# Side-chain replacements in a minibinder for a DUF1499 protein

The site on this target, a DUF1499 domain-containing protein from Bacillaceae, poses a mixed chemical problem: a binder must cover both helical and strand surfaces, where nonpolar side chains lie among acidic and basic ones. An 83-residue minibinder is edited here in rounds, each compared with the template, the best design so far. All structures are computed, so every effect on binding is a prediction rather than a measurement.

Target sequence: MGIIQKAKLYLGNHTETKENHFDEKLRTRYYKAMKDKVIAEIEGVINQRQGYEIARVEEDRGEVIVKVKKGKKKLIVFTVIMVRPNKTAVDISVDTDTVLFTDFGHSRHVIYGIYEDLDKRLTFIGSGLGDELIKY

Starting binder: QDLDLFSVEEESKLVDEFSDFYDDYRRRNGEDADIDAAIDEFLEEIARNADDDLDEGELIVKIKKAGFAAKRYGRRLRLLRRQ

The predicted pose of the binder on its target:
């Protein structure tokens, strides 16, 4: 097995949401809010979590980078893109610091919990919209 | 092996490097060129240009960081295309 194939196996500790994910809870979520509001609510969700640290907010790129150093160490990246006025997509990725091919579902449950908390703070309007956007 | 995957500054720099690489890749292969294929080529270039002093573990970490950075860029680009 070549060096790139070995490195790609360790990328298997990377869990991310996407529009057509087979797990409905890991599909891209859309909220009825402007990008700035969504980023602020993400910060609120993260600030309530012990051991979570906002490492960087890159508002012009629509990214919030979070480090978790308590328990299983993780890097969490939020991608926040306003696809239409007042329609903002949020994708989440989680990378764990492990040599295993999998983290046994830990990362997907982290994403489930974060999306659940965001749904309480923002008006959810849809997930998994594919290549066509929700009308209007 | 215990890998340090959490250098935010290094990963952000790698995201910018992949962005430049993918701009060039699209010039060679078309504006709708497959980003996953571009990621593979980016990783191969990182491996080819790696310092001969790096041991296997260090090279794996370097490639893994570049892969995470490229995937981060790809996710952002996919969403921007929906605008």
């Amino acid at each position: 097995m070549g060096i790139i194939q070995k490195a790609k196996l360790y990328l298997g500790n990377h869990t991310e949401t996407k529009e057509n994910h087979f797990d409905e809870k890991l599909r891209t979520r859309y909220y009825k809010a402007m990008k700035d509001k969504v980023i602020a609510e993400i910060e609120g969700v993260i600030n309530q979590r012990q051991g979570y640290e906002i490492a960087r907010v890159e508002e012009d790129r629509g990214e919030v980078i979070v480090k978790v150093k308590k328990g299983k160490k993780k890097l969490i990246v939020f991608t926040v893109i306003m696809v239409r006025p007042n329609k903002t997509a949020v994708d989440i990725s989680v990378d764990t610091d492990t040599v295993l091919f999998t983290d046994f579902g830990h990362s997907r449950h982290v994403i489930y919990g974060i999306y659940e908390d965001l749904d309480k703070r923002l008006t959810f309007i849809g997930s998994g919209l594919g290549d066509e956007l929700i009308k209007y | 092996q215990d890998l340090d995957l959490f250098s935010v500054e290094e990963e952000s720099k790698l995201v910018d490097e992949f962005s430049d690489f993918y701009d060039d890749y699209r010039r060679r292969n078309g504006e709708d060129a497959d980003i996953d294929a571009a990621i593979d080529e980016f990783l191969e270039e990182i491996a080819r240009n790696a310092d001969d002093d790096l041991d296997e573990g260090e090279l794996i970490v370097k490639i893994k960081k570049a892969g995470f950075a490229a995937k981060r860029y790809g996710r952002r680009l996919r969403l921007l295309r929906r605008q």

## 1. L3D and K64R

Binder Leu3, in the opening loop, grazes target Asp97, while Lys64 in helix 3 rests against target Tyr10 and Leu11. For binding, the pair is predicted to be roughly neutral. The new aspartate brushes target Lys67, and the arginine keeps only the Tyr10 contact. Neither replacement is retained.

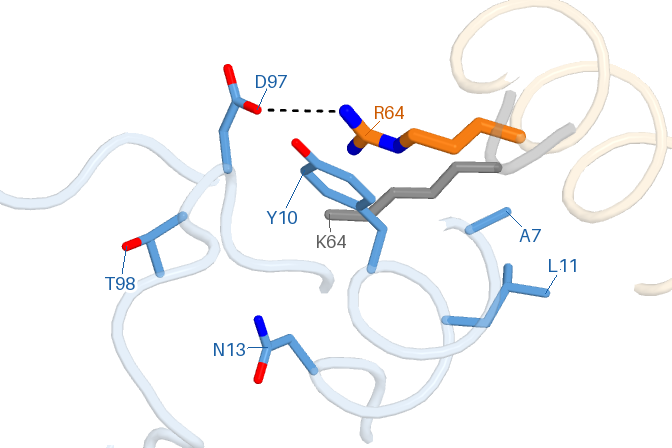
K64R near target Tyr10 and Leu11, with the old side chain gray, the new one orange and target residues blue. In every panel, a dashed line is a polar contact in that particular model; a bond that most other predictions lack is treated as absent in the text.

## 2. L43N

Binder Leu43, in helix 2, lightly contacts target Ile4. With L43N, the binder is expected to bind less strongly. The variant cannot be placed reliably; a polar asparagine may disturb the binder's own helical packing.

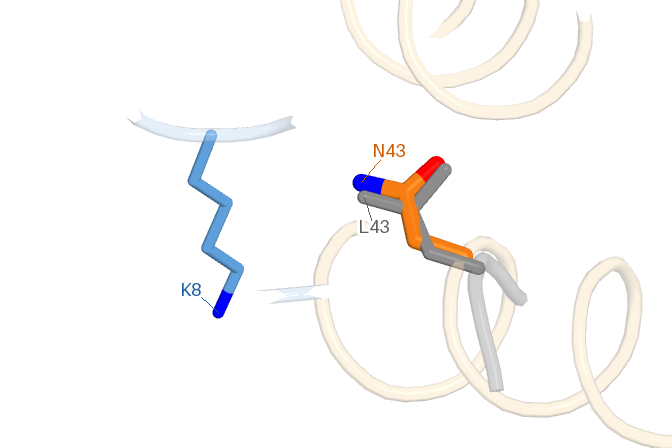
L43N, overlaid on the earlier design's pose, with target Lys8.

## 3. K64W

Tryptophan replaces binder Lys64, which lies against target Tyr10 and Leu11. The expectation is that K64W leaves binding about unchanged. The ring touches the same residues, so extra bulk apparently adds little, and the lysine stays.

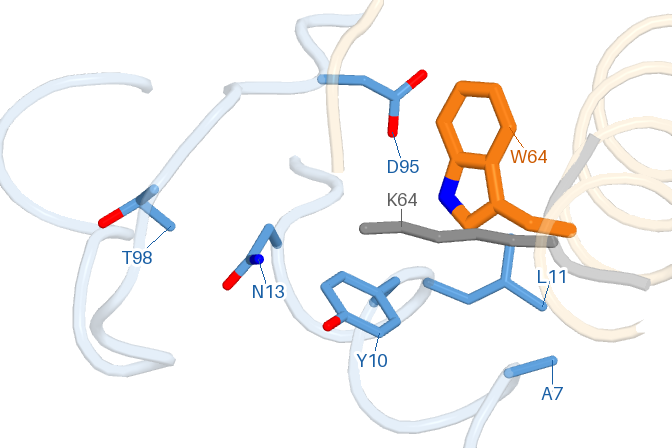
K64W beside target Ala7, Tyr10 and Leu11.

## 4. L5M and L79S

Binder Leu5, in the opening loop, skims target Leu75 and Thr96. Leu79 in helix 3 covers target Thr79, Ile81, Ala89 and Asp91. Modelling the pair suggests poorer binding, and no dependable pose emerges. A small, polar serine would plausibly leave that strand surface uncovered, although the methionine may also contribute.

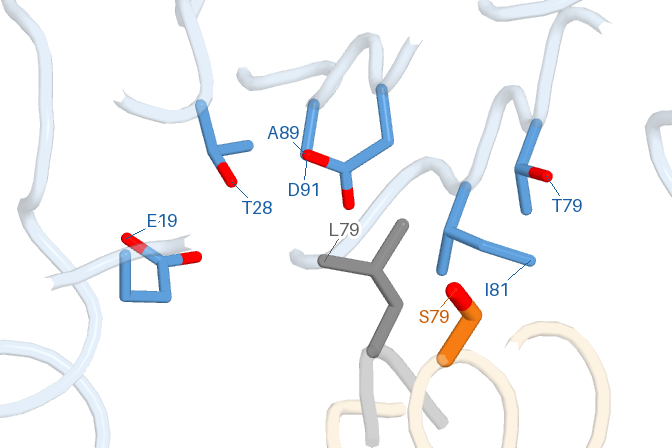
L79S with target Thr79, Ile81, Ala89 and Asp91.

## 5. E9D

Binder Glu9, in helix 1, forms a salt bridge with target Arg56. Following E9D, the binder is predicted to bind about as tightly as the template. The charge is conserved, but the pose is too uncertain to show whether the bridge survives. Glutamate is kept.

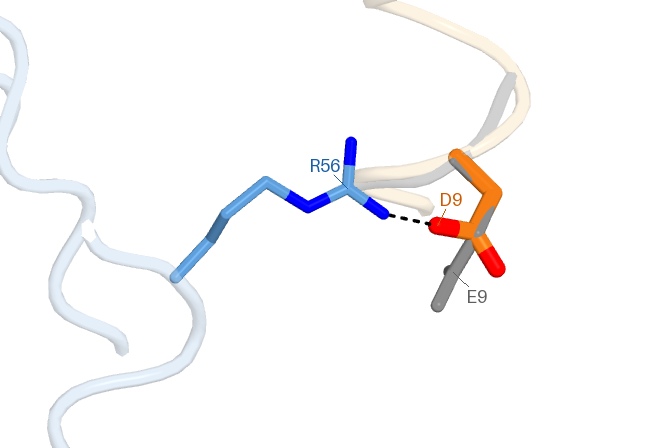
E9D with target Arg56.

## 6. K64M

Methionine replaces binder Lys64, the neighbor of target Tyr10 and Leu11. For binding, K64M is predicted to be beneficial, and it enters the template. Met64 contacts Tyr10 but loses Leu11, so the contacts alone do not explain the gain. Since neither tryptophan nor arginine (tested alongside L3D) helps, this nonpolar patch may prefer a side chain that is both uncharged and slender.

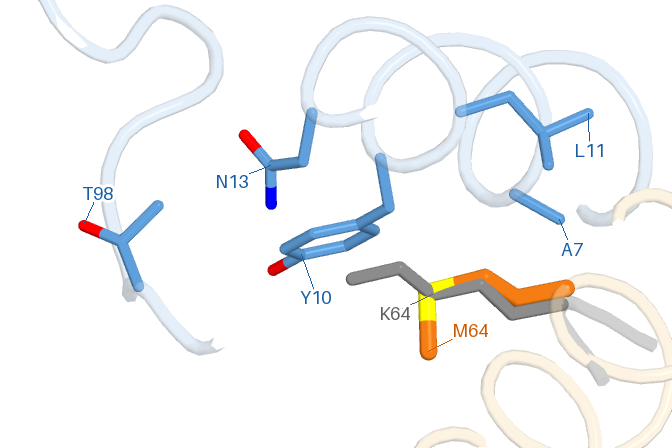
K64M beside target Ala7, Tyr10 and Leu11.

## 7. V15R

Binder Val15, in helix 1, has no persistent contact with the target. If it becomes arginine, the binder is expected to bind less strongly. No reliable pose results, although repulsion from nearby target Arg61 is one possible cause.

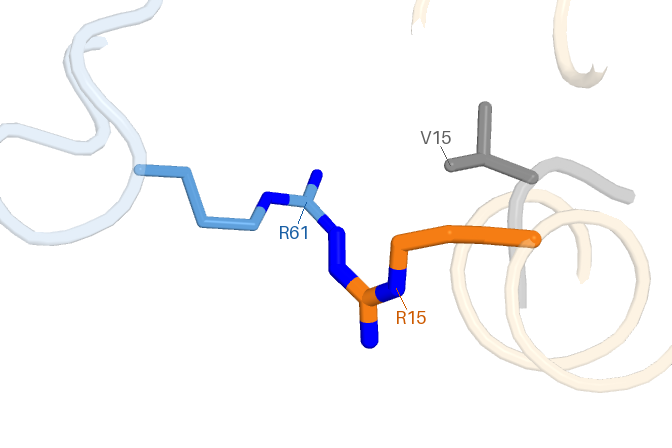
V15R with target Arg61.

## 8. V8L

Binder Val8, in helix 1, sits against target Arg56, Ile65 and Lys67. The prediction is that V8L weakens binding. The leucine trades Arg56 for target Ala55, and binder Ile63 loses touch with target Ile3. The longer side chain may shift how this template seats.

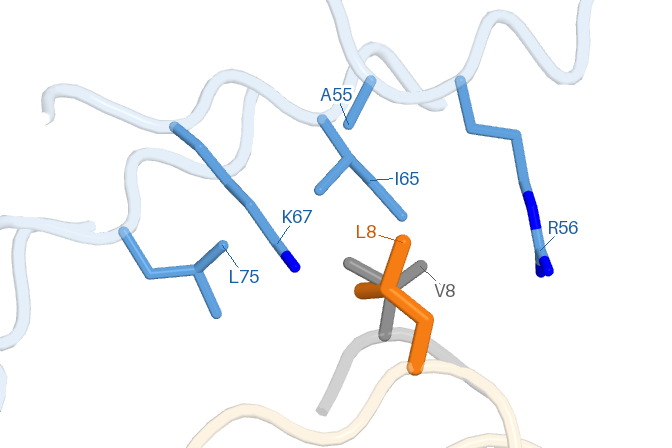
V8L among target Ala55, Arg56, Ile65 and Lys67.

## 9. S12D

Binder Ser12, in helix 1, makes a hydrogen bond to target Arg56. Modelling S12D suggests better binding, and the replacement is carried forward. Asp12 forms a salt bridge with the same arginine, an attraction that probably outweighs its closeness to the like-charged target Glu58.

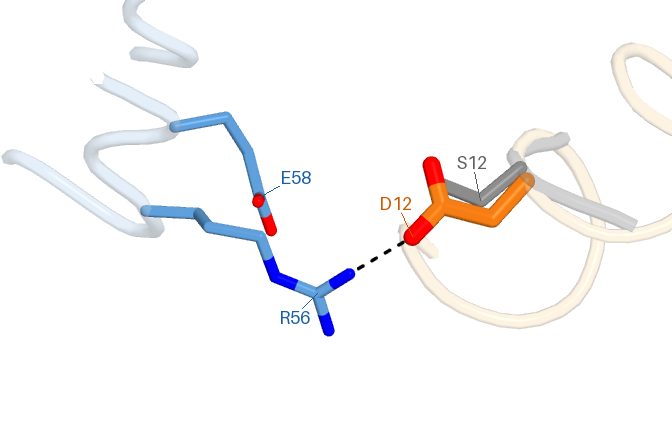
S12D with target Arg56 and Glu58.

## 10. R75Y and Q83N

Binder Arg75, in helix 3, forms a salt bridge with target Glu16 and a hydrogen bond to Ser93. The binder's terminal Gln83 touches target Ile81 and Val83 and hydrogen-bonds to the Met82 backbone. Following both replacements, the binder is predicted to bind far less tightly, and its placement becomes uncertain. Tyrosine cannot supply the positive charge and asparagine has less reach, so either could be responsible.

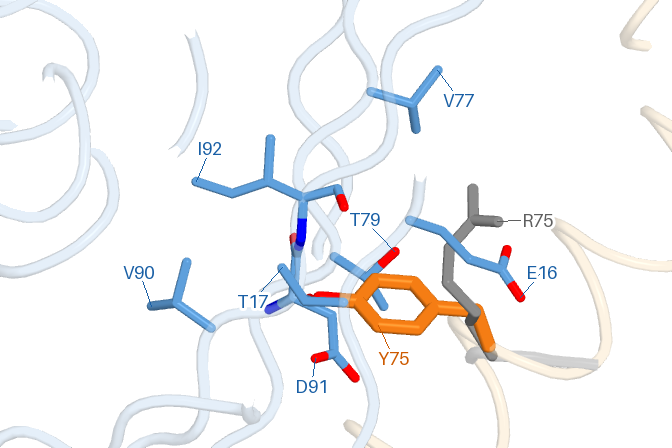
R75Y, overlaid on the earlier design's pose, with target Glu16, Val77, Thr79 and Asp91.

## 11. V8L

In the template that now carries Asp12, binder Val8 touches target Arg56 and Ile65. For binding, V8L is here predicted to be about neutral. The leucine keeps both contacts and adds target Lys67. The contrast with round 8 suggests that Asp12 may help the interface tolerate the larger side chain. Valine nevertheless stays.

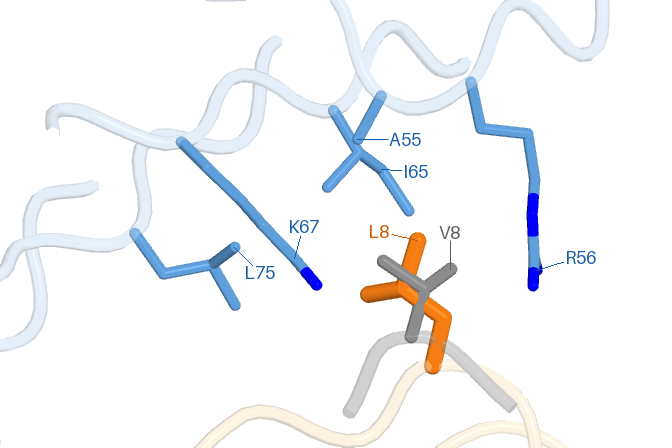
V8L among target Arg56, Ile65 and Lys67.

## 12. D16L and R72K

Binder Asp16, in helix 1, pairs with target Arg61. Arg72 in helix 3 pairs with target Glu63 and rests on Val77. With both replaced, the binder is expected to bind far less strongly, and no trustworthy pose is found. Leucine cannot form a salt bridge, and lysine lacks arginine's broad hydrogen-bonding head. Either loss could matter.

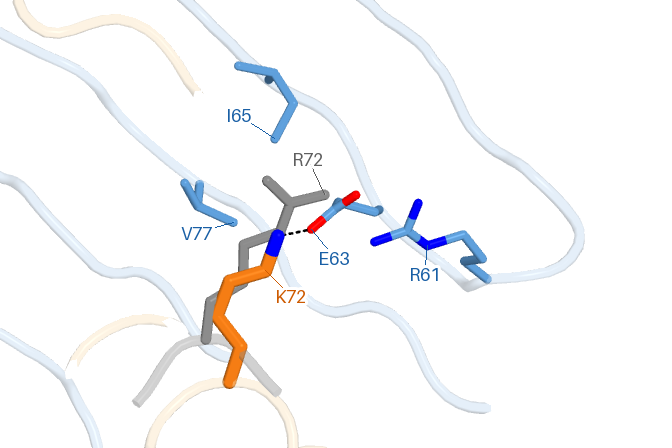
R72K with target Arg61, Glu63, Ile65 and Val77.

## 13. G67I and R82L

Both positions lie in helix 3. Binder Gly67 scarcely reaches target Leu11. Arg82 forms a salt bridge with target Glu19 and contacts Val83, Gly130 and Ile134. The prediction is that the pair greatly strengthens binding, and both replacements join the template.

Ile67 now presses against target Leu11. Leu82 gives up the salt bridge but keeps the other packing and a backbone hydrogen bond to target Arg84. The binder's opening loop also gains contacts with target Tyr10 and Asp97. Better nonpolar matching is a likely reason, perhaps with a steadier helix once glycine is gone, but neither replacement can be credited alone.

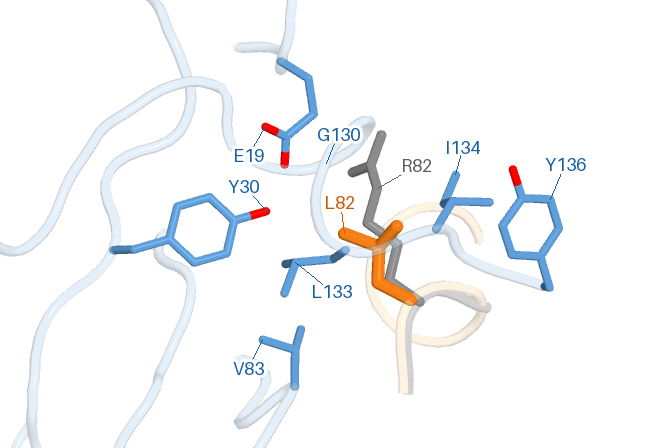
R82L with target Glu19, Val83, Gly130 and Ile134.

## 14. D52P and F68I

Binder Asp52 lies in a loop with no lasting target contact, while Phe68 in helix 3 rests on target His14 and Asp95. Modelling the pair suggests poorer binding. Ile68 exchanges His14 for target Leu11, and the opening loop loses some contacts. The flat ring may suit the histidine better, though Pro52, still clear of the target, could strain its own loop.

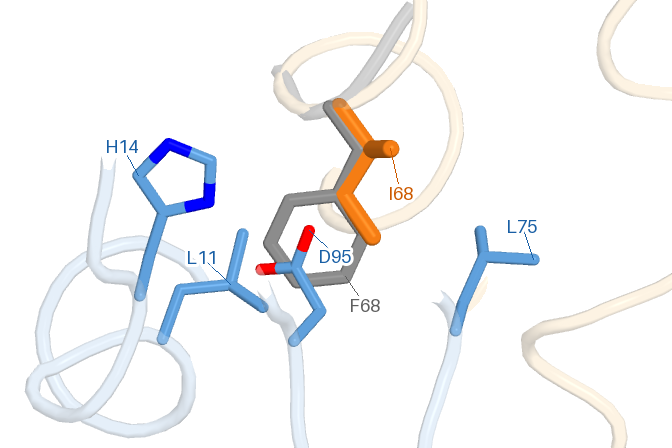
F68I with target Leu11, His14, Leu75 and Asp95.

## 15. V15R and I63L

Binder Val15 makes no steady target contact, and Ile63 in helix 3 lies against target Ile3, Ile4 and Ala7. Following these replacements, the binder is predicted to bind far less tightly. Leu63 keeps the same partners. Arg15 forms salt bridges with target Glu58 and Glu63 but presses against the positive Arg61, which may cost more than the bridges return.

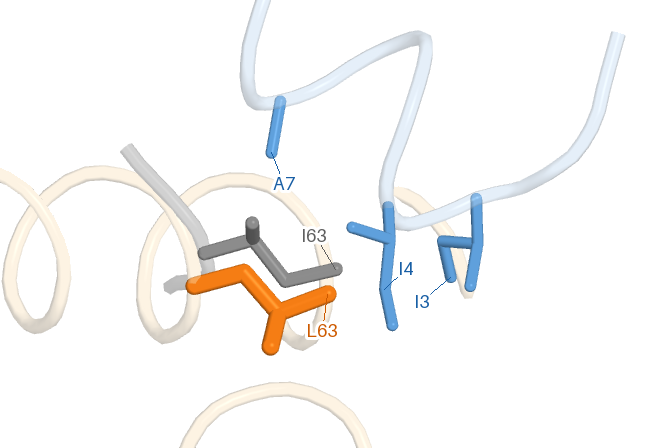
I63L with target Ile3, Ile4 and Ala7.

## 16. V15R

Binder Val15, still without a steady target partner, is now replaced alone. For binding, V15R is predicted to be strongly detrimental. The arginine again pairs with target Glu58 and Glu63 while crowding Arg61, and the opening loop loses contacts with target Tyr10, Asp97 and Thr98. V15R is therefore enough to produce a loss like that of round 15, plausibly by upsetting the charge pairing around target Arg61.

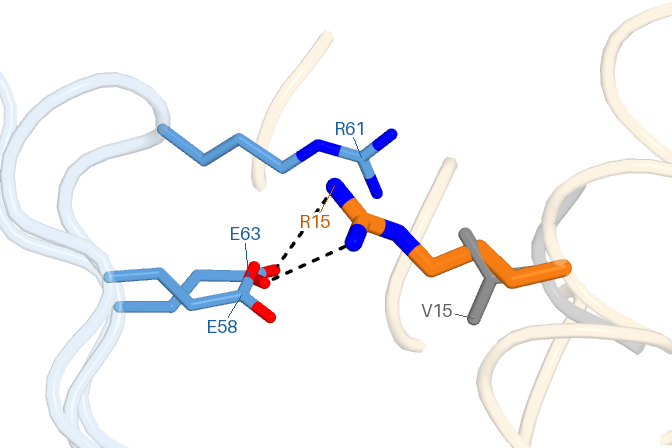
V15R among target Glu58, Arg61 and Glu63.

## What the predictions favor

The best design is the template from round 13, carrying S12D, K64M, G67I and R82L. It is predicted to bind far better than the start, and its interface is modelled with confidence.

Final binder: QDLDLFSVEEEDKLVDEFSDFYDDYRRRNGEDADIDAAIDEFLEEIARNADDDLDEGELIVKIMKAIFAAKRYGRRLRLLRLQ

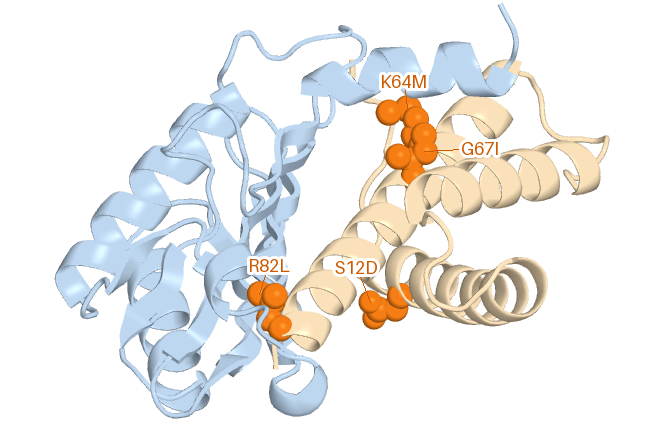
The final complex, with the target pale blue, the binder pale orange and the side chains that differ from the start as orange spheres.

The predictions favor nonpolar coverage of the target helix running from Ile3 to Leu11, supplied by binder Leu59, Ile60, Ile63, Met64 and Ile67. Binder Leu79 covers the strand surface around target Ile81, and Leu82 meets target Val83 and Ile134. Binder Phe68 lies on target His14, while Phe6 and the opening loop reach the region around target Asp97.

Charged positions appear to need specific partners: acidic binder residues at 12 and 16 for target Arg56 and Arg61, and arginines at 72 and 75 for target Glu63 and Glu16. The case for binder positions 16, 67, 68, 72, 75, 79 and 82 rests on modelled contacts and paired replacements, so their individual weights remain unknown.

In the binder, the predictions discourage asparagine at 43, show no gain from leucine at 8 or tryptophan at 64, and consistently disfavor arginine at 15, even when it forms new salt bridges.